# Binder variants against a halobacterial universal stress protein

The target was a nucleotide-binding universal stress protein of the UspA family, from Halobacteria.

Target sequence: MNRALVMVESTEFSRQLVREAGELAAGVDADLKLLATMEQDEYEHDLETMSTIADVEGTAYSPADVKESGRQFARDIARTELEDVDVEYDPLCIVVDDGKKAQRIVALAEEHDCDHIFIAGQKRSPTGKAIFGDTAQRVILNFNGAVTVVTD

Starting binder sequence: MSKVDRKFLYFLEDLRERLEGNGVEIEKEEFDKDRGAITFHVFNKKYGKRKPITVKVDEEDAKALAKLAPYLQ

In silico complex, binder last:
């Protein structure tokens, strides 16, 4: 492992995932790319909100400004979970729709020369049944490198 | 068996089924009880590639699995 892409989502598992990846990376002198994702609808809503504020204040906002909230989320998790871990990390944020999330994750990992992906392996359903996430499954099948799946 | 153990076993079974259904052969499974990790060493027959897939569980589930599965390799 030289560089790992770590999925950072707004779930309790994101903290464990970041901690696990960071400890392993520190042990082998690797670095991390911390990837937050935004759903298309969430992104469009936030962009609309920022545009309204910009009109009132006479400033301009860009897509990069909206994505900074996602990067800051990843940075905040890393600051907490990796406080005592000697590892380099770089927060990233992308906008995805449901149909292409796994494809975008794999492409981004390849773009950044990641040889490992850390991803959450299940979502809790209202019925309590563990569900193997479609995104995690597609990453496992399509990424030509190591995959670590963290479950709860 | 607890609900947590049953959910994890279903997750692993679903993973095995999906790998086999997509032409990915599981050549070896390893269980590290101290770390709570199961590693599937797979060979993708379609692309001729080998890679590890590691599944991490929390400490509580790892202890339960260690009691039930000393036979995992």
């Amino acid at each position: 492992m030289n560089r790992a892409l770590v999925m950072v989502e707004s779930t309790e598992f994101s903290r464990q995932l970041v901690r696990e990846a960071g400890e392993l990376a520190a042990g082998v002198d690797a670095d991390l790319k911390l990837l937050a994702t935004m759903e298309q609808d969430e992104y469009e809503h936030d962009l609309e909100t920022m545009s309204t504020i910009a009109d009132v204040e006479g400033t301009a906002y860009s897509p990069a400004d909206v994505k900074e909230s996602g990067r800051q989320f990843a940075r905040d998790i890393a600051r907490t979970e990796l406080e005592d871990v000697d590892v380099e990390y770089d927060p990233l944020c992308i906008v995805v729709d449901d149909g292409k999330k796994a494809q975008r994750i794999v492409a981004l990992a390849e773009e950044h020369d990641c040889d490992h992906i850390f991803i959450a392996g299940q979502k809790r359903s209202p019925t309590g049944k563990a569900i193997f996430g479609d995104t995690a499954q597609r990453v496992i099948l399509n990424f030509n490198g190591a995959v670590t799946v963290v479950t709860d | 068996m607890s609900k947590v153990d049953r959910k994890f076993l279903y997750f692993l079974e679903d993973l095995r089924e999906r790998l086999e259904g997509n032409g990915v052969e599981i050549e070896k499974e390893e269980f590290d009880k101290d770390r709570g990790a199961i590693t599937f060493h797979v060979f993708n027959k379609k692309y001729g590639k080998r890679k590890p897939i590691t599944v991490k569980v929390d400490e509580e589930d790892a202890k339960a699995l260690a009691k039930l599965a000393p036979y995992l390799q």

All structures and binding outcomes here were predicted by computation, not measured.

## The binder's third strand and first helix

Trial 1 made the edit V55M in the binder's third strand, and the variant ranked far lower than the starting design. V55 had only grazed target V149 and T151, but its neighbors, binder T54 and K56, formed backbone hydrogen bonds with that same target strand. With methionine, the binder could not be placed reliably, so there were no new contacts to inspect. Perhaps the longer side chain crowded the pairing, or the strand missed valine's preference for an extended backbone. The starting design remained the incumbent.

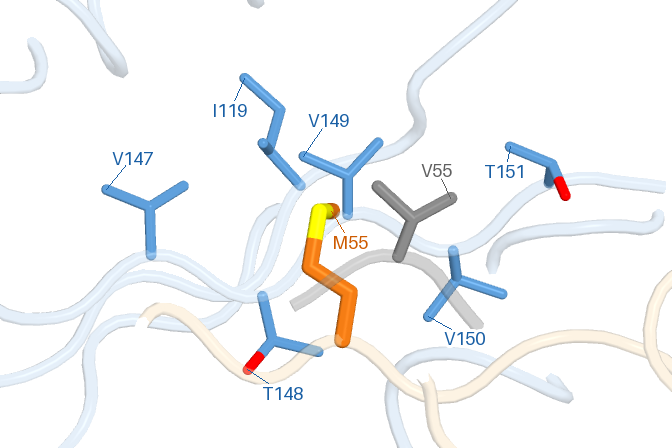
Binder edit V55M is overlaid on the earlier pose, with the old side chain gray, the new one orange, and target I119 and V147 through T151 blue. Dashes in these pictures mark polar contacts in a single prediction; some don't hold up in repeat predictions, and the text doesn't count them.

Trial 2 was L15W, in the binder's first helix, and the modelled interaction became far stronger. Leucine had rested against target F132 alone, whereas tryptophan also reached target A130, I140 and V149. The helix's other contacts shifted too. Binder D14 gained contact with target K129 and a hydrogen bond to the target A130 backbone, binder F11 traded target F132 and T151 for A130, and binder R18 lost its hydrogen bond to target Q137. Tryptophan's shape may have seated the helix better than leucine's on this nonpolar patch. L15W was carried forward.

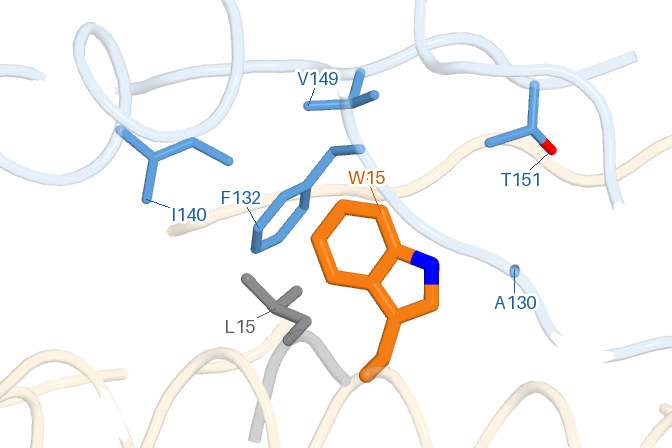
Binder edit L15W is shown with target A130, F132, I140, V149 and T151.

One turn along the helix, trial 3 introduced L19K, which was computed to be highly unfavorable. L19 had made only glancing contact with target F132 and I140, and the lysine variant gave no trustworthy arrangement of the complex. A plausible reason was the cost of drawing a charge out of water and setting it beside hydrophobic side chains. The incumbent kept its leucine.

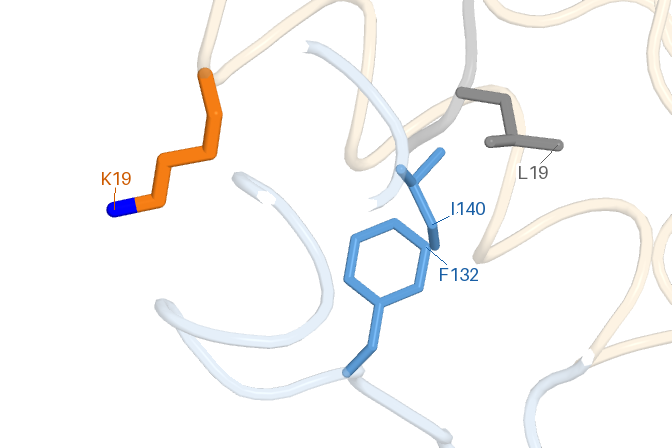
Binder edit L19K is overlaid on the earlier pose, beside target F132 and I140.

## Target R124 and the paired strand

In trial 4, V57Y changed the loop after the binder's third strand and left the design far less likely to bind, by the model. Valine had just brushed target T151, and tyrosine did the same, so the contacts did not explain the drop. There may have been too little room for a ring, at the interface or within the binder itself. The edit was dropped.

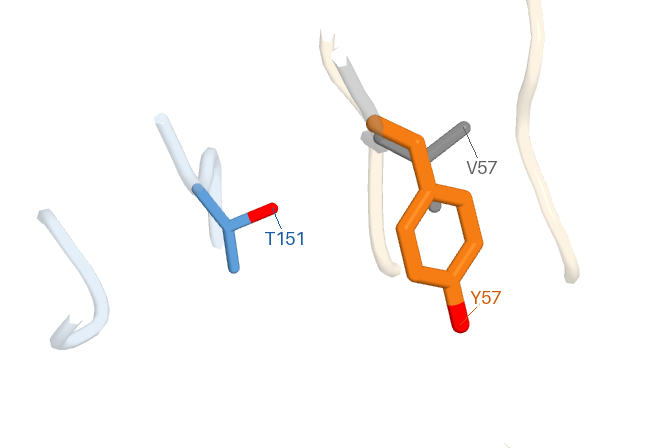
Binder edit V57Y is shown next to target T151.

Trial 5, D61N in the binder's second helix, ranked about level with the incumbent. Aspartate had formed a salt bridge with target R124, while asparagine, similar in shape but neutral, held no lasting contact with the target. Elsewhere, binder I53 picked up target V147, and binder R35 lost touch with target L24. The salt bridge thus appeared dispensable, as exposed ion pairs often are. With nothing gained, D61 stayed.

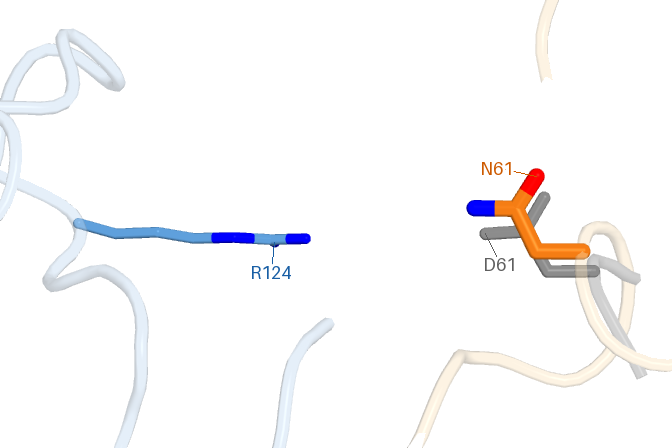
Binder edit D61N appears with target R124.

Trial 6 made F11Y in the first helix, and the modelled interaction hardly changed. Both rings lay against target R124 and A130. The site seemed to accept either aromatic residue, with no evident use for the added hydroxyl, and the incumbent retained F11.

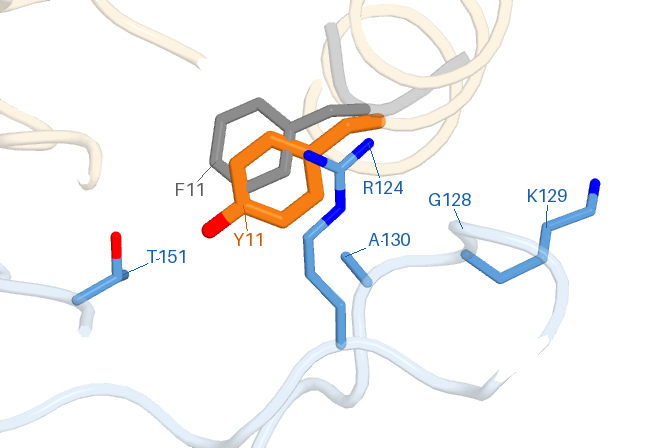
Binder edit F11Y is shown among target R124, G128, K129, A130 and T151.

Back in the loop, trial 7 tested V57R, which ranked far lower. In place of valine's light contact with target T151, there was no dependable picture of the complex at all. Repulsion from target R124 was conceivable, but uncharged tyrosine had also fared badly here. The simpler inference was that position 57 needed a compact side chain, and valine remained.

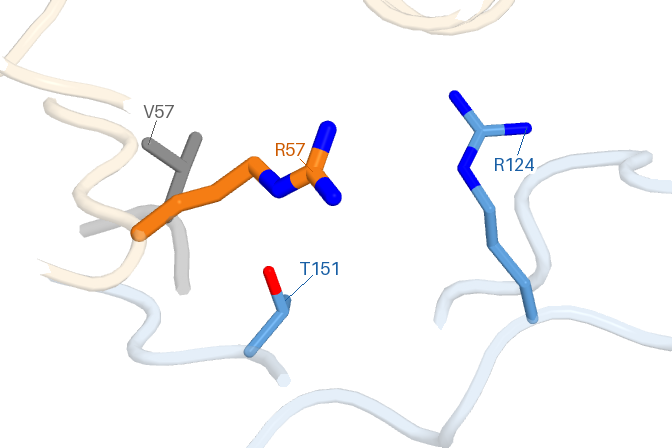
Binder edit V57R is shown with target R124 and T151.

Trial 8 put P52V into the third strand and was computed to be roughly neutral. Like proline, valine sat against target A146 and shared a backbone hydrogen bond with target V147. A hydrogen bond from binder N22 to target Q137 disappeared without apparent cost. Because strands pair through main-chain atoms, either side chain could presumably serve. The edit was not adopted.

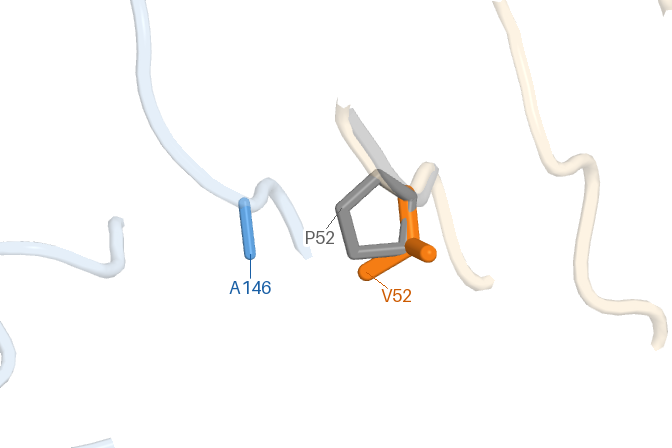
Binder edit P52V appears beside target A146.

Trial 9 reversed a charge in the second helix with E60R, and the ranking stayed about where it was. Glutamate's salt bridge with target R124 gave way to two positive charges close together, and binder R35 lost its contact with target L24. The contacts alone would have suggested a penalty. Water and side-chain flexibility may have softened both the old attraction and the new repulsion. The incumbent was unchanged.

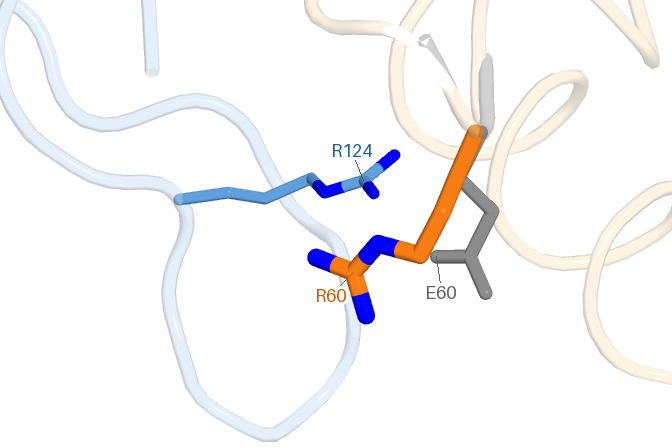
Binder edit E60R is shown with target R124.

At the next residue, trial 10 made D61P, and the modelled interaction became far weaker. Aspartate had paired with target R124, whereas the proline variant could not be positioned with any certainty. Losing the salt bridge was an unlikely explanation, since asparagine had lost it harmlessly. More probably, proline's rigid ring and missing amide hydrogen disturbed the second helix. D61 was retained.

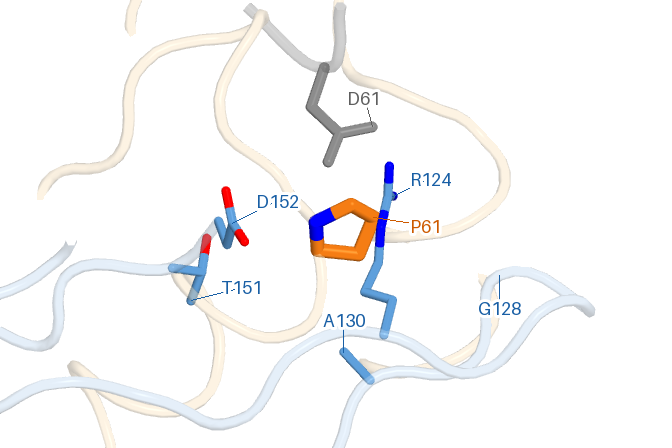
Binder edit D61P is overlaid on the earlier pose, with target R124, G128, A130, T151 and D152.

## The patch around target F132

Trial 11 returned to the first helix with W15Y, which ranked lower than the incumbent. Tryptophan had spanned target A130, F132, I140 and V149, and tyrosine kept only F132. Binder D14 also parted from target K129, and binder D58 from target D152. An aromatic ring was evidently not sufficient, and tyrosine's polar hydroxyl may have suited these oily surroundings poorly. W15 stayed.

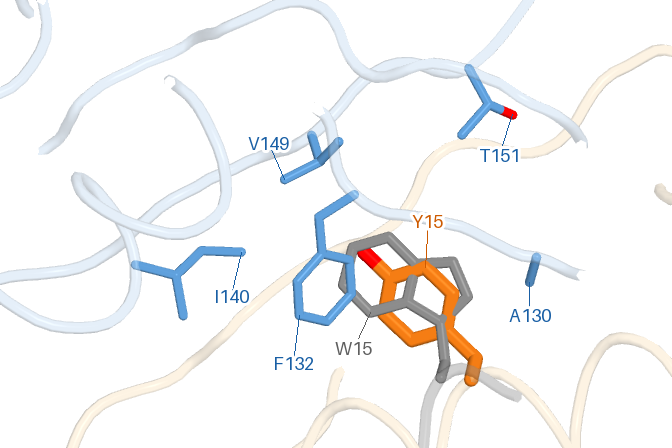
Binder edit W15Y is shown against target A130, F132, I140, V149 and T151.

With W15I, trial 12 gave a design about as likely to bind as the incumbent, by the model. Isoleucine also kept only target F132 from tryptophan's footprint, while binder R18 regained its hydrogen bond to target Q137. Leucine had shown both of those features in the starting design and ranked far below tryptophan, so the contacts did not account for the difference. Nonpolar character and precise shape may have mattered more than sheer reach. The incumbent kept tryptophan.

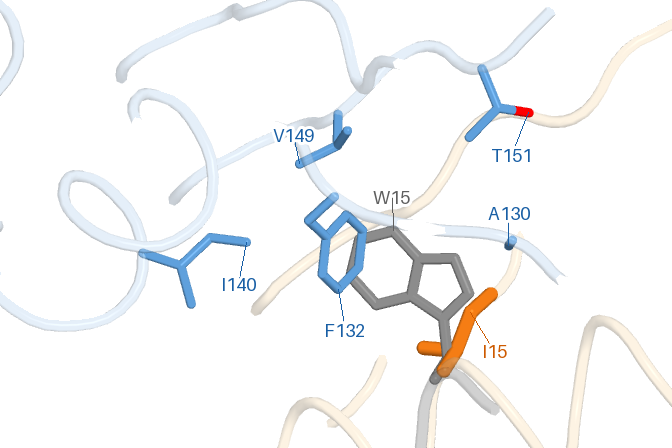
Binder edit W15I is shown against target A130, F132, I140, V149 and T151.

## The binder's loops

Trial 13 placed Y47R in the loop before the third strand, and the edit was computed to be favorable. Tyrosine had leaned on target N142 and hydrogen-bonded to it. Arginine stayed against that residue, bonded to its backbone and added a hydrogen bond to target N144. Meanwhile, binder N22 lost its bond to target Q137, and binder R35 its contact with target L24. Arginine's long, flexible chain ends in several hydrogen-bond donors, which probably suited the oxygen atoms of this polar stretch. Y47R joined L15W in the incumbent.

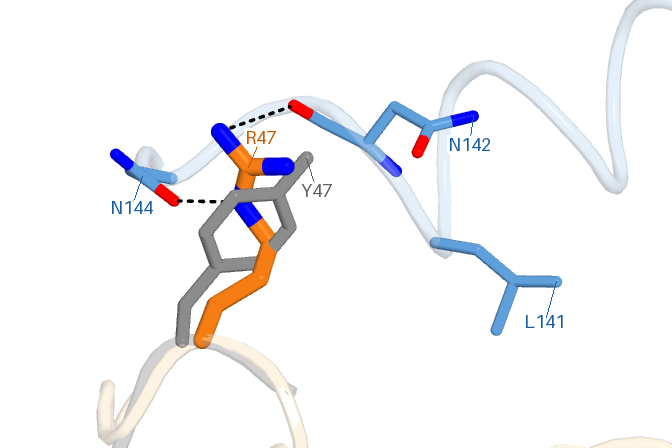
Binder edit Y47R appears with target L141, N142 and N144.

In another loop, trial 14 made R35K, with no appreciable change in rank. Arginine had formed a salt bridge with target E20. Lysine kept the charge but found no persistent partner on the target, while binder K7 gained a hydrogen bond to the backbone of target P126. Either the bridge contributed little or the new bond offset its loss. R35 remained.

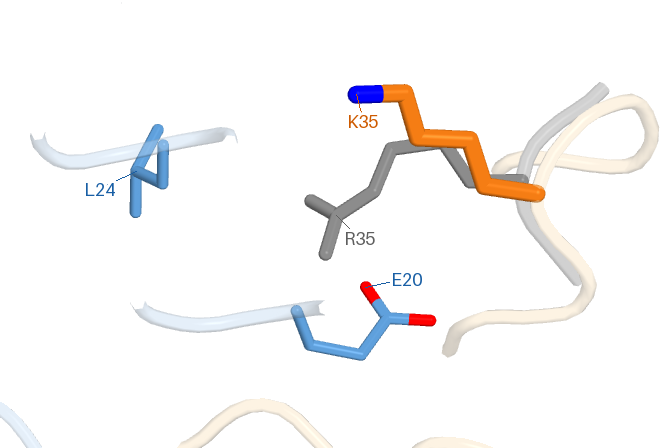
Binder edit R35K is shown near target E20 and L24.

## The target's Q137 helix and the strand beyond it

Trial 15 brought R18W to the binder's first helix, and the modelled interaction grew stronger. In the incumbent, arginine had lain against target F132 only. Tryptophan covered target F132, Q137, I140 and L141 and hydrogen-bonded to Q137, although binder W15 gave up its contact with target A130. The indole offers a broad nonpolar face together with a hydrogen-bond donor, a likely match for a hydrophobic surface bordered by glutamine. R18W was carried forward.

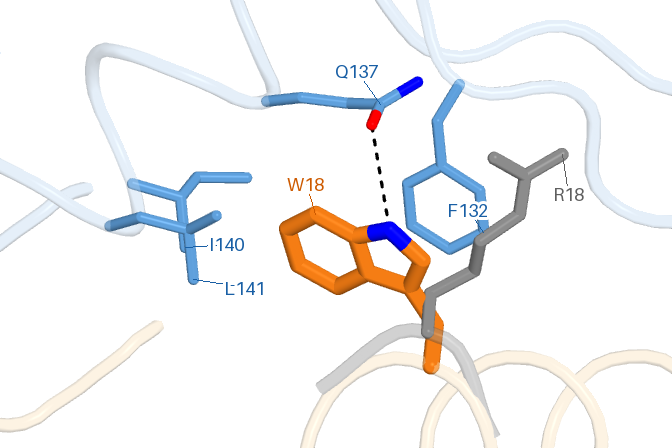
Binder edit R18W is shown with target F132, Q137, I140 and L141.

Trial 16, P52S in the third strand, ranked alongside the incumbent. Serine lost proline's contact with target A146 but preserved the backbone hydrogen bond with target V147. Together with the valine result, this suggested that the main chain did most of the work at position 52. Proline was kept.

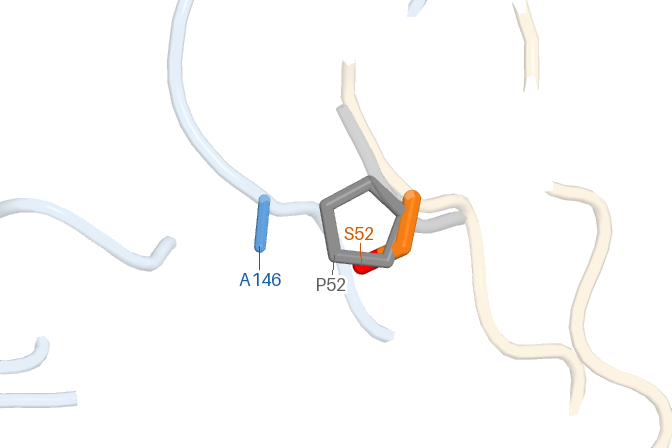
Binder edit P52S appears beside target A146.

## The whole interface

The best design overall was L15W+Y47R+R18W, which ranked far higher than the start and had a confidently predicted interface.

Final binder sequence: MSKVDRKFLYFLEDWREWLEGNGVEIEKEEFDKDRGAITFHVFNKKRGKRKPITVKVDEEDAKALAKLAPYLQ

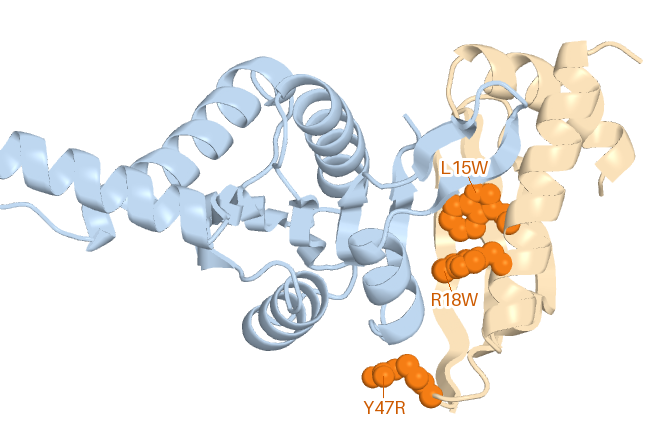
The whole final complex is shown with the target pale blue, the binder pale orange and the side chains of L15W+Y47R+R18W as orange spheres.

So what did this target want from a binder? First, the predictions favored a helix presenting nonpolar side chains to the surface around target F132 and I140. On the binder, that meant tryptophan at 18, leucine at 19, and tryptophan or isoleucine at 15, with phenylalanine or tyrosine nearby at 11.

Second, they favored keeping a strand paired with target V147, V149 and T151 through the backbone of binder positions 52, 54 and 56. Position 52 accepted proline, valine or serine, while compact valines were preferred at 55 and 57, even though they scarcely met the target. Third, they favored arginine at binder position 47, offering hydrogen bonds to target N142 and N144.

The salt bridges from binder positions 35, 60 and 61 could each be given up with little computed effect. What the predictions argued against was leucine or tyrosine at 15, lysine at 19, longer or bulkier side chains at 55 and 57, and proline in the helix at 61.